# Editing a minibinder against the ascorbate-specific PTS system EIIA component

The target was the ascorbate-specific PTS system EIIA component from the Terrabacteria group.

Target sequence: MIDGFNLTKELICFEKGFENWEDAIKASSKGLLEQGFIKESYVDSMIDSVKEYGPYIVIAPNIAMPHARPEAGSNKVGFSVMLCEEAVGFSKAPEHQARLFVTLSCVNADTHLMMLQALVGILGDDDKFQKILNSTTKEEILEIFE

Starting minibinder: RRARRARARFRVSGRRTLDIEAEDGLVTIRASADRGDSPEARRARIMLRNLIRLVLIDARQFGIPSARVDYTER

The two are predicted to dock like this:
């Protein structure tokens, strides 16, 4: 379990893929919206940030970490995990393709950095990252993020 | 005692570190990476560079006026 950052089955989804990255961010946010972690204004802000700064949320080949300022509409701390069968392009460049979306909700900057630390500790572990990409069930995802 | 400080440590291939500290008005990033040519080493360096950029953009978006980066390869 990531300290203070619980993942549940409602925050995990599997998708075939998306023709545009905006729809991917919206889909990755659905559980967070339904479970009350974020408002719709937060989703809009995540999309606006990518439009303004480019695809900076693609932190490694195949991994995107959408997020916005807490003031844009984060209600509580959490994150979602979406795994796509097919990569979603943030640009035509091959390095801006992502299958794994880990969308963050944090209520302040300090908590954001702490959540980033915890998640990147998992995503930067090559064995764990490959297990995530090969997962087919929510239980497999939950085990890796525990 | 727990001031407004956060630390992130990233282990990619077990040999990489990225320490991120935030205190009022300053984000400090200290990173160390191996120079190796294995696929794992190259992925780790890409990830460290992208995370540094992500944190710098986040600092600007979150209204933190200063950032400092210390990056080393060995």
């Amino acid at each position: 379990m990531i300290d203070g950052f619980n993942l549940t089955k409602e925050l995990i989804c599997f998708e075939k893929g998306f023709e545009n990255w905006e729809d991917a961010i919206k889909a990755s946010s659905k559980g967070l919206l339904e479970q009350g972690f974020i408002k719709e204004s937060y989703v809009d802000s995540m999309i606006d940030s990518v439009k303004e700064y480019g695809p900076y949320i693609v932190i490694a080949p195949n991994i995107a970490m959408p997020h916005a300022r807490p003031e844009a509409g984060s209600n509580k701390v959490g994150f979602s995990v979406m795994l796509c069968e097919e990569a979603v392009g943030f640009s035509k460049a091959p390095e801006h393709q992502a299958r794994l979306f880990v969308t963050l909700s944090c209520v302040n900057a300090d908590t954001h950095l702490m959540m980033l630390q915890a998640l990147v500790g998992i995503l930067g572990d090559d064995d764990k990252f490959q297990k995530i990409l090969n997962s087919t069930t929510k239980e497999e995802i939950l085990e890796i993020f525990e | 005692r727990r001031a407004r400080r956060a630390r992130a440590r990233f282990r990619v291939s077990g040999r990489r570190t990225l320490d991120i500290e935030a205190e009022d008005g300053l984000v400090t990033i200290r990173a160390s990476a191996d120079r190796g040519d294995s696929p794992e080493a190259r992925r780790a360096r890409i990830m460290l560079r992208n995370l540094i950029r992500l944190v710098l953009i986040d600092a600007r978006q979150f209204g933190i006026p200063s950032a400092r980066v210390d990056y080393t390869e060995r």

All structures and binding outcomes described here were computed, not measured.

## 1. S13Y

The verdict on S13Y was essentially unchanged predicted binding. Ser13, in a binder loop, had hydrogen-bonded to the target's Asp126. Tyrosine rested against that aspartate instead and formed a backbone-to-backbone hydrogen bond with target Gly124, while binder Arg4 gained a salt bridge to target Asp110. The gains and the loss may have balanced, and the edit was not kept.

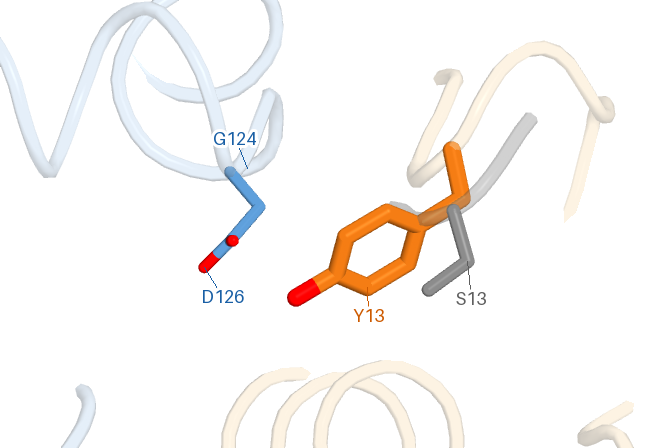
S13Y near target Gly124 and Asp126, with the old side chain gray, the new one orange and target residues blue. Dashes in these pictures mark polar contacts in a single prediction; only those that persist from model to model count as bonds in the text.

## 2. E40H

The predicted effect of E40H on binding was neutral. Glu40, on the binder helix, had placed a negative charge near target Asp126. Histidine replaced that repulsion with a hydrogen bond, but binder Ser13 lost its own bond to the aspartate, possibly offsetting the benefit. Glu40 stayed.

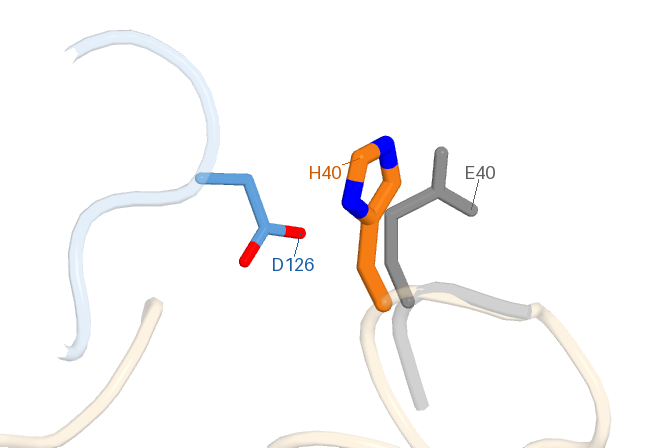
E40H beside target Asp126.

## 3. L54F

Once L54F was made, the modelled interaction with the target was undermined. Leu54 on the binder helix had lain against target Tyr56 and His67. Phenylalanine kept both and also reached the target's Ile57, Ile59, Met65 and Leu116. Touching more residues need not mean fitting better, and the rigid ring may have crowded the site. Leucine was retained.

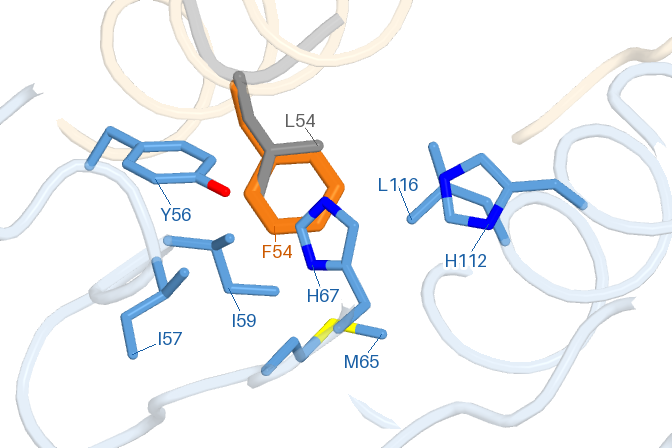
L54F among target Tyr56, Ile57, Ile59, Met65, His67 and Leu116.

## 4. M47D

The verdict on M47D was reduced predicted binding. From the binder helix, Met47 had covered a nonpolar target patch formed by Ala60, Val120, Leu123 and Gly124. Aspartate reached only Ala60, and binder Ser13 and Glu40 lost contact with target Asp126. A likely cost was moving a charged group out of water into greasy surroundings. The edit was dropped.

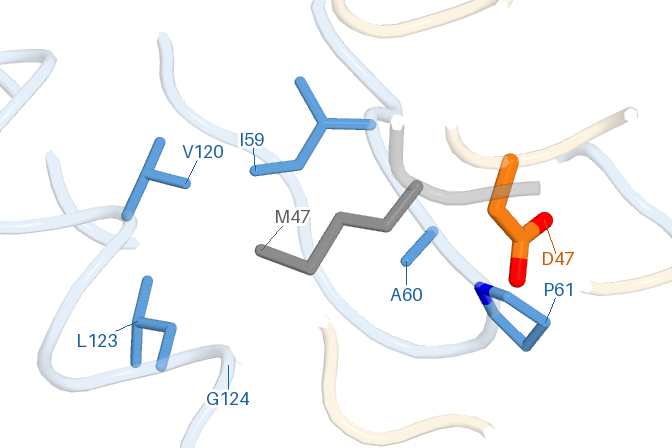
M47D facing target Ala60, Val120, Leu123 and Gly124.

## 5. F10L

The effect of F10L on computed binding was neutral. On the binder's first strand, leucine met the same target residues as phenylalanine had: Leu116, Gln117 and Val120. This suggested that the site needed no aromatic ring. The starting design remained the parent sequence.

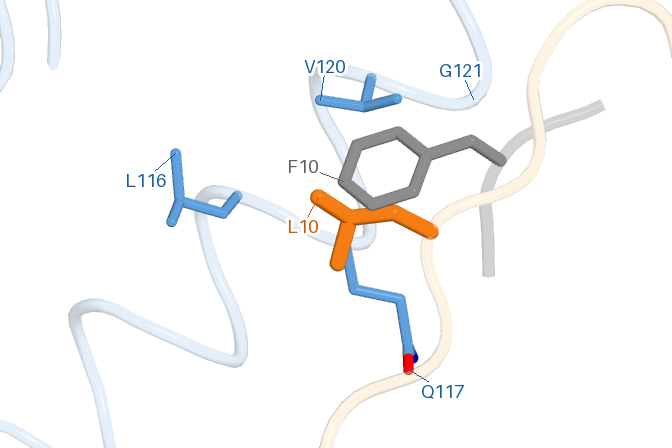
F10L against target Leu116, Gln117 and Val120.

## 6. L51Y

With L51Y in place, the predicted interaction was weakened. Leu51 of the binder helix had sat between target Ile59 and Val120. Tyrosine kept Val120, exchanged Ile59 for Leu116 and hydrogen-bonded to the backbone of target Gln117. Binder Ile20 also shifted from target Leu113 to Gln117. The larger, more polar side chain probably disturbed a close hydrophobic fit, and it was not adopted.

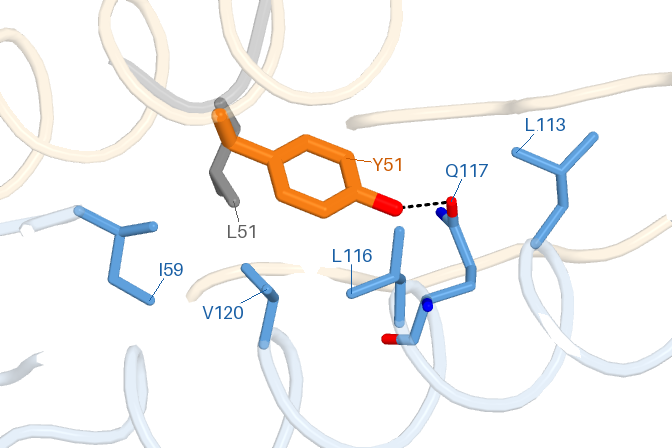
L51Y among target Ile59, Leu113, Leu116, Gln117 and Val120.

## 7. A8Q+I57T

For A8Q+I57T, the computed verdict was little change in binding. On the binder's first strand, Ala8 had touched target Gln117, whereas glutamine reached Met114. On the binder helix, Thr57 met target Tyr53 and Tyr56 just as isoleucine had. Nearby, binder Leu54 gained target Leu116, and binder Phe62 traded target Pro70 and Ala109 for Ala68. Neither edit was tested alone, and neither was carried forward.

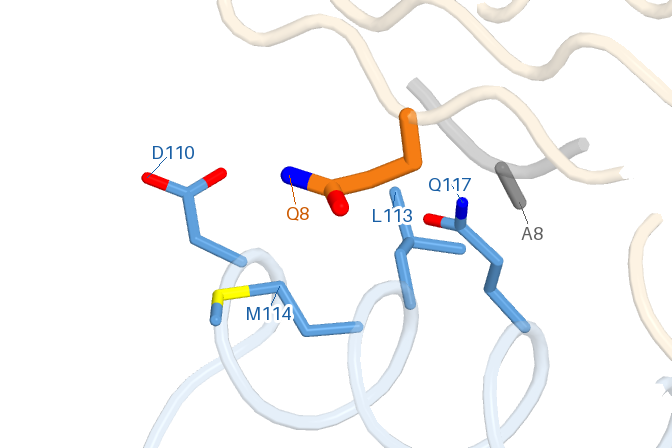
A8Q near target Met114 and Gln117, with the old binder laid onto the new pose.

## 8. R60W

R60W had a neutral effect on predicted binding. Arg60 on the binder helix had only grazed target Tyr53, while tryptophan lay against it and formed a hydrogen bond. These added contacts did not explain the absence of a gain. The parent sequence was left as it was.

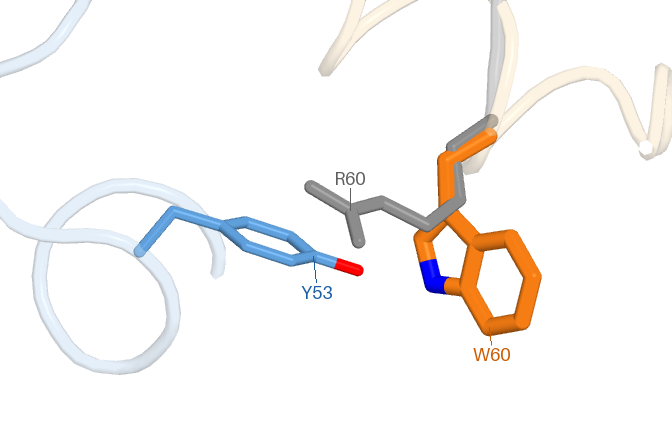
R60W beside target Tyr53.

## 9. D58R

Once D58R was made, the computed interaction was undermined. Asp58 on the binder helix had hydrogen-bonded to target His67 and His112. Arginine kept the His67 bond and added another to the backbone of target Ala68, but touched His112 without bonding to it. A short, negative hydrogen-bond acceptor apparently suited these histidines better than a long, positive donor. Asp58 was kept.

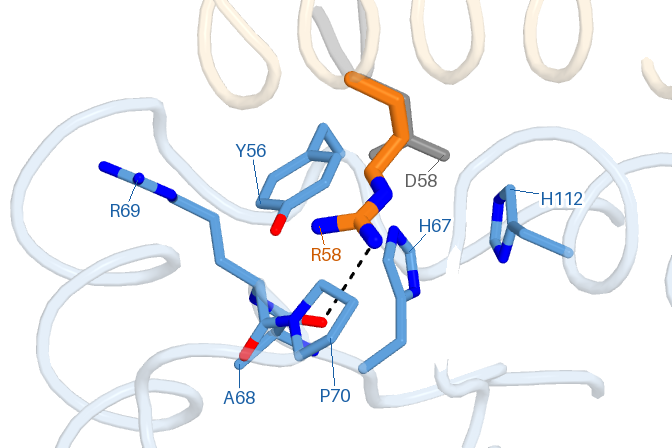
D58R near target His67, Ala68, Arg69 and His112.

## 10. M47I+F62S

The verdict on M47I+F62S was roughly unchanged predicted binding. Both edits shortened side chains on the binder helix. Ile47 retained only target Ala60 from methionine's patch. Phe62 had contacted target Arg69, Pro70, Ala109 and His112, whereas serine merely brushed Arg69.

Isoleucine gave up the same patch contacts as aspartate had in step 4, which hinted that charge had been the problem there. However, a benefit from F62S could also have hidden a cost from M47I. The pair was set aside.

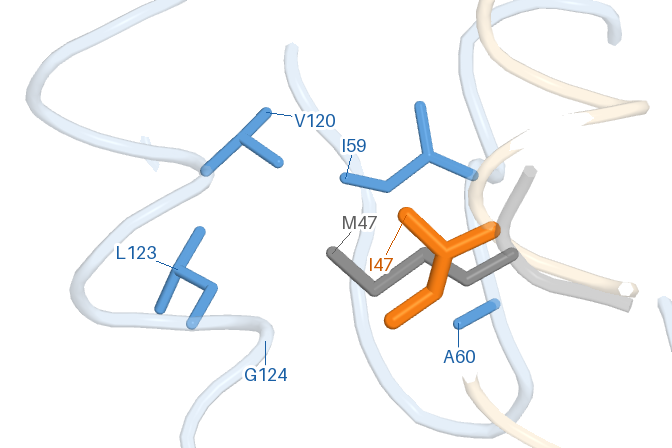
M47I facing target Ala60, Val120, Leu123 and Gly124.

## 11. F62M

The predicted effect of F62M on binding was favorable. On the binder helix, methionine gave up the ring's contacts with target Arg69, Pro70 and His112 and only skimmed Ala109. Hydrogen bonds from binder Ser13 to target Asp126 and from binder Gln61 to target Tyr56 also disappeared. The contacts therefore did not explain the gain, although a flexible chain may have been easier to accommodate than a ring. F62M entered the parent sequence.

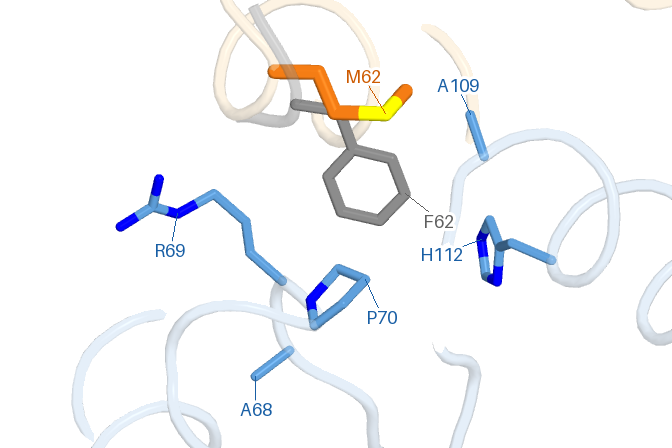
F62M near target Arg69, Pro70, Ala109 and His112.

## 12. F10I+N50V

After F10I+N50V, the predicted interaction was weaker than for the new parent sequence. Ile10 on the binder strand still met target Leu116, Gln117 and Val120, but its neighbor Arg9 lost a backbone hydrogen bond to Gln117. On the binder helix, Val50 still touched target Ile59 but could not reproduce asparagine's hydrogen bond to that residue's backbone. Either loss could have mattered, as could valine's modest tendency to form helices. Both edits were discarded.

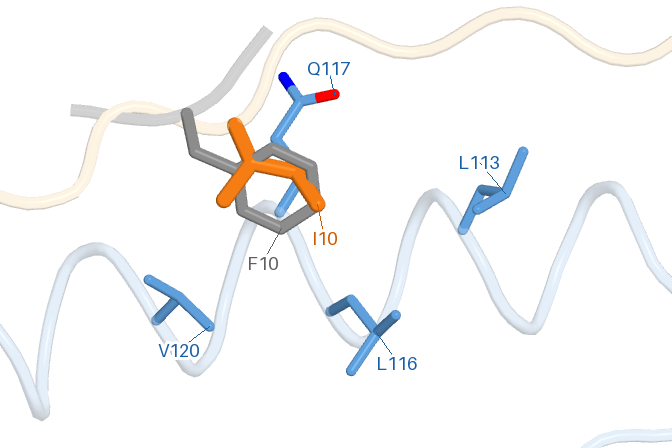
F10I against target Leu113, Leu116, Gln117 and Val120.

## 13. S13N

The verdict on S13N was improved predicted binding. In the parent sequence, loop residue Ser13 had scarcely reached target Gly124 and Asp126. Asparagine hydrogen-bonded to both the side chain and the backbone of Asp126, and its own backbone bonded to that of Gly124. Binder Val12 also settled against Gly124.

Tyrosine had made the same Gly124 bond in step 1 without benefit, so the advantage plausibly came from the compact amide, which can both donate and accept hydrogen bonds. S13N was carried forward.

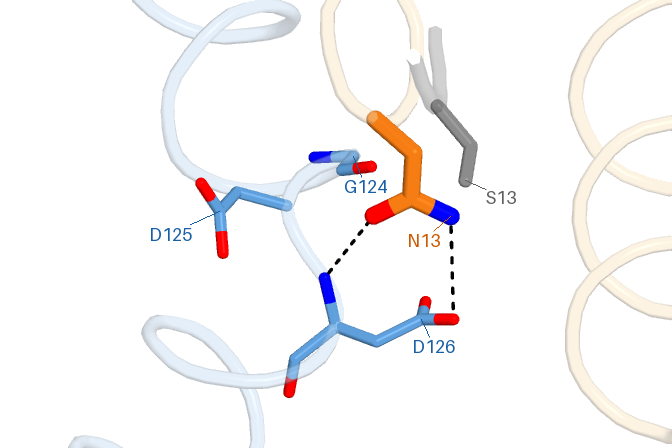
S13N beside target Gly124, Asp125 and Asp126.

## 14. R9G

The effect of R9G on modelled binding was neutral. Arg9, on the binder's first strand, had bonded to target Gln117 through its backbone, and glycine did the same. That was probably why the side chain was dispensable. Binder Asn50 gained a hydrogen bond to the backbone of target Val58 with no evident benefit, and Arg9 stayed.

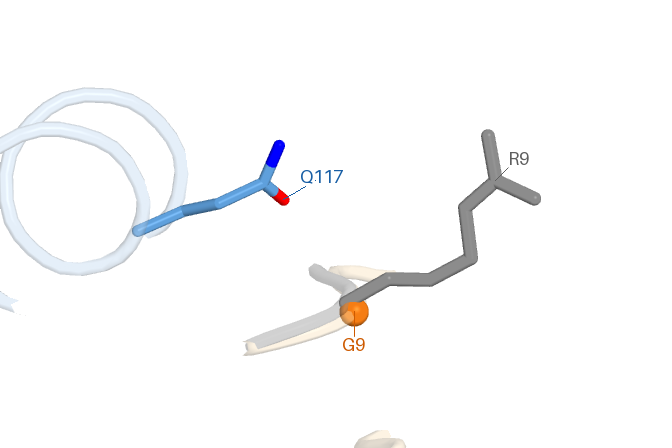
R9G beside target Gln117.

## 15. F10L+V12I

Once F10L+V12I was made, the predicted interaction was strengthened. Both residues on the binder's first strand kept their target partners: Leu116, Gln117 and Val120 for Leu10, and Gly124 for Ile12. Any improvement in fit was thus too subtle to appear as new contacts. F10L alone had been neutral, which pointed toward the slightly larger Ile12 or the combination, but that test had used an earlier parent sequence. Both edits were kept.

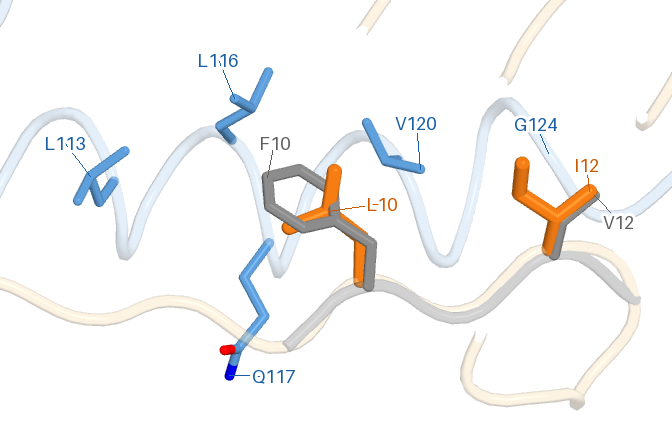
F10L+V12I along target Leu116, Gln117, Val120 and Gly124.

## 16. I46L

The verdict on I46L was much the same predicted binding. Isoleucine and leucine at this position on the binder helix both leaned on target Pro61, suggesting that the branching of the side chain mattered little. Binder Arg53 also came into contact with target Tyr56. The edit was not retained.

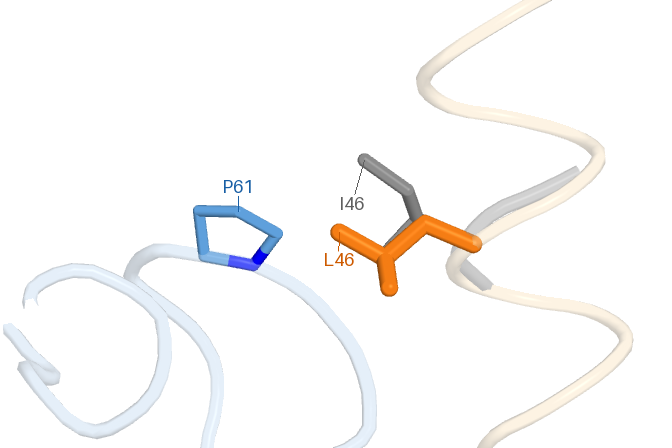
I46L against target Pro61.

## What the target wanted from a binder

The best design combined F10L+V12I+S13N+F62M and was predicted to bind far better than the starting design, with a confidently modelled interface.

Final sequence: RRARRARARLRINGRRTLDIEAEDGLVTIRASADRGDSPEARRARIMLRNLIRLVLIDARQMGIPSARVDYTER

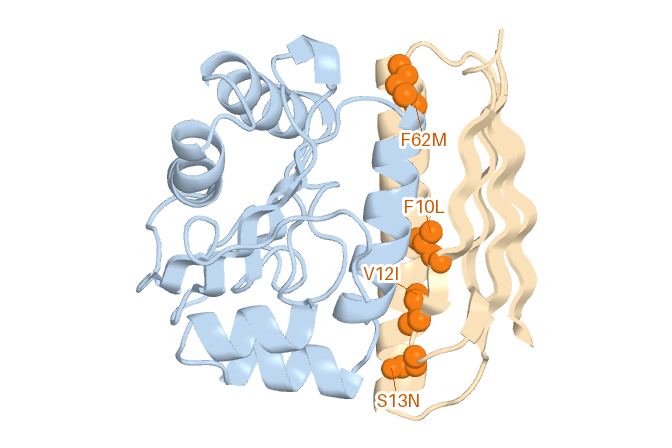
The final complex, with the target pale blue, the binder pale orange and the side chains that differ from the start as orange spheres.

Along the binder helix, the predictions favored nonpolar, nonaromatic side chains: Met47 and Leu51 over the target patch around Ile59, Ala60, Val120 and Leu123, and Leu54 against target Tyr56 and His67. Polar contacts flanked this core. Binder Asp58 bonded to target His67 and His112, binder Asn50 to the backbone of target Ile59, and binder Arg43, which was never edited, formed a salt bridge with target Asp126.

On the binder's first strand and the following loop, the predictions favored Leu10 together with Ile12 along the target helix from Leu116 to Gly124, and the amide of Asn13 at target Asp126. They also preferred methionine to phenylalanine at binder position 62, despite its sparser contacts.

The binder edits to avoid, by these predictions, were aromatic rings at positions 51 and 54, a negative charge at 47, arginine at 58 and the pair F10I+N50V. Overall, side chains that matched the local shape and hydrogen-bonding groups fared better than ones that simply reached more of the target.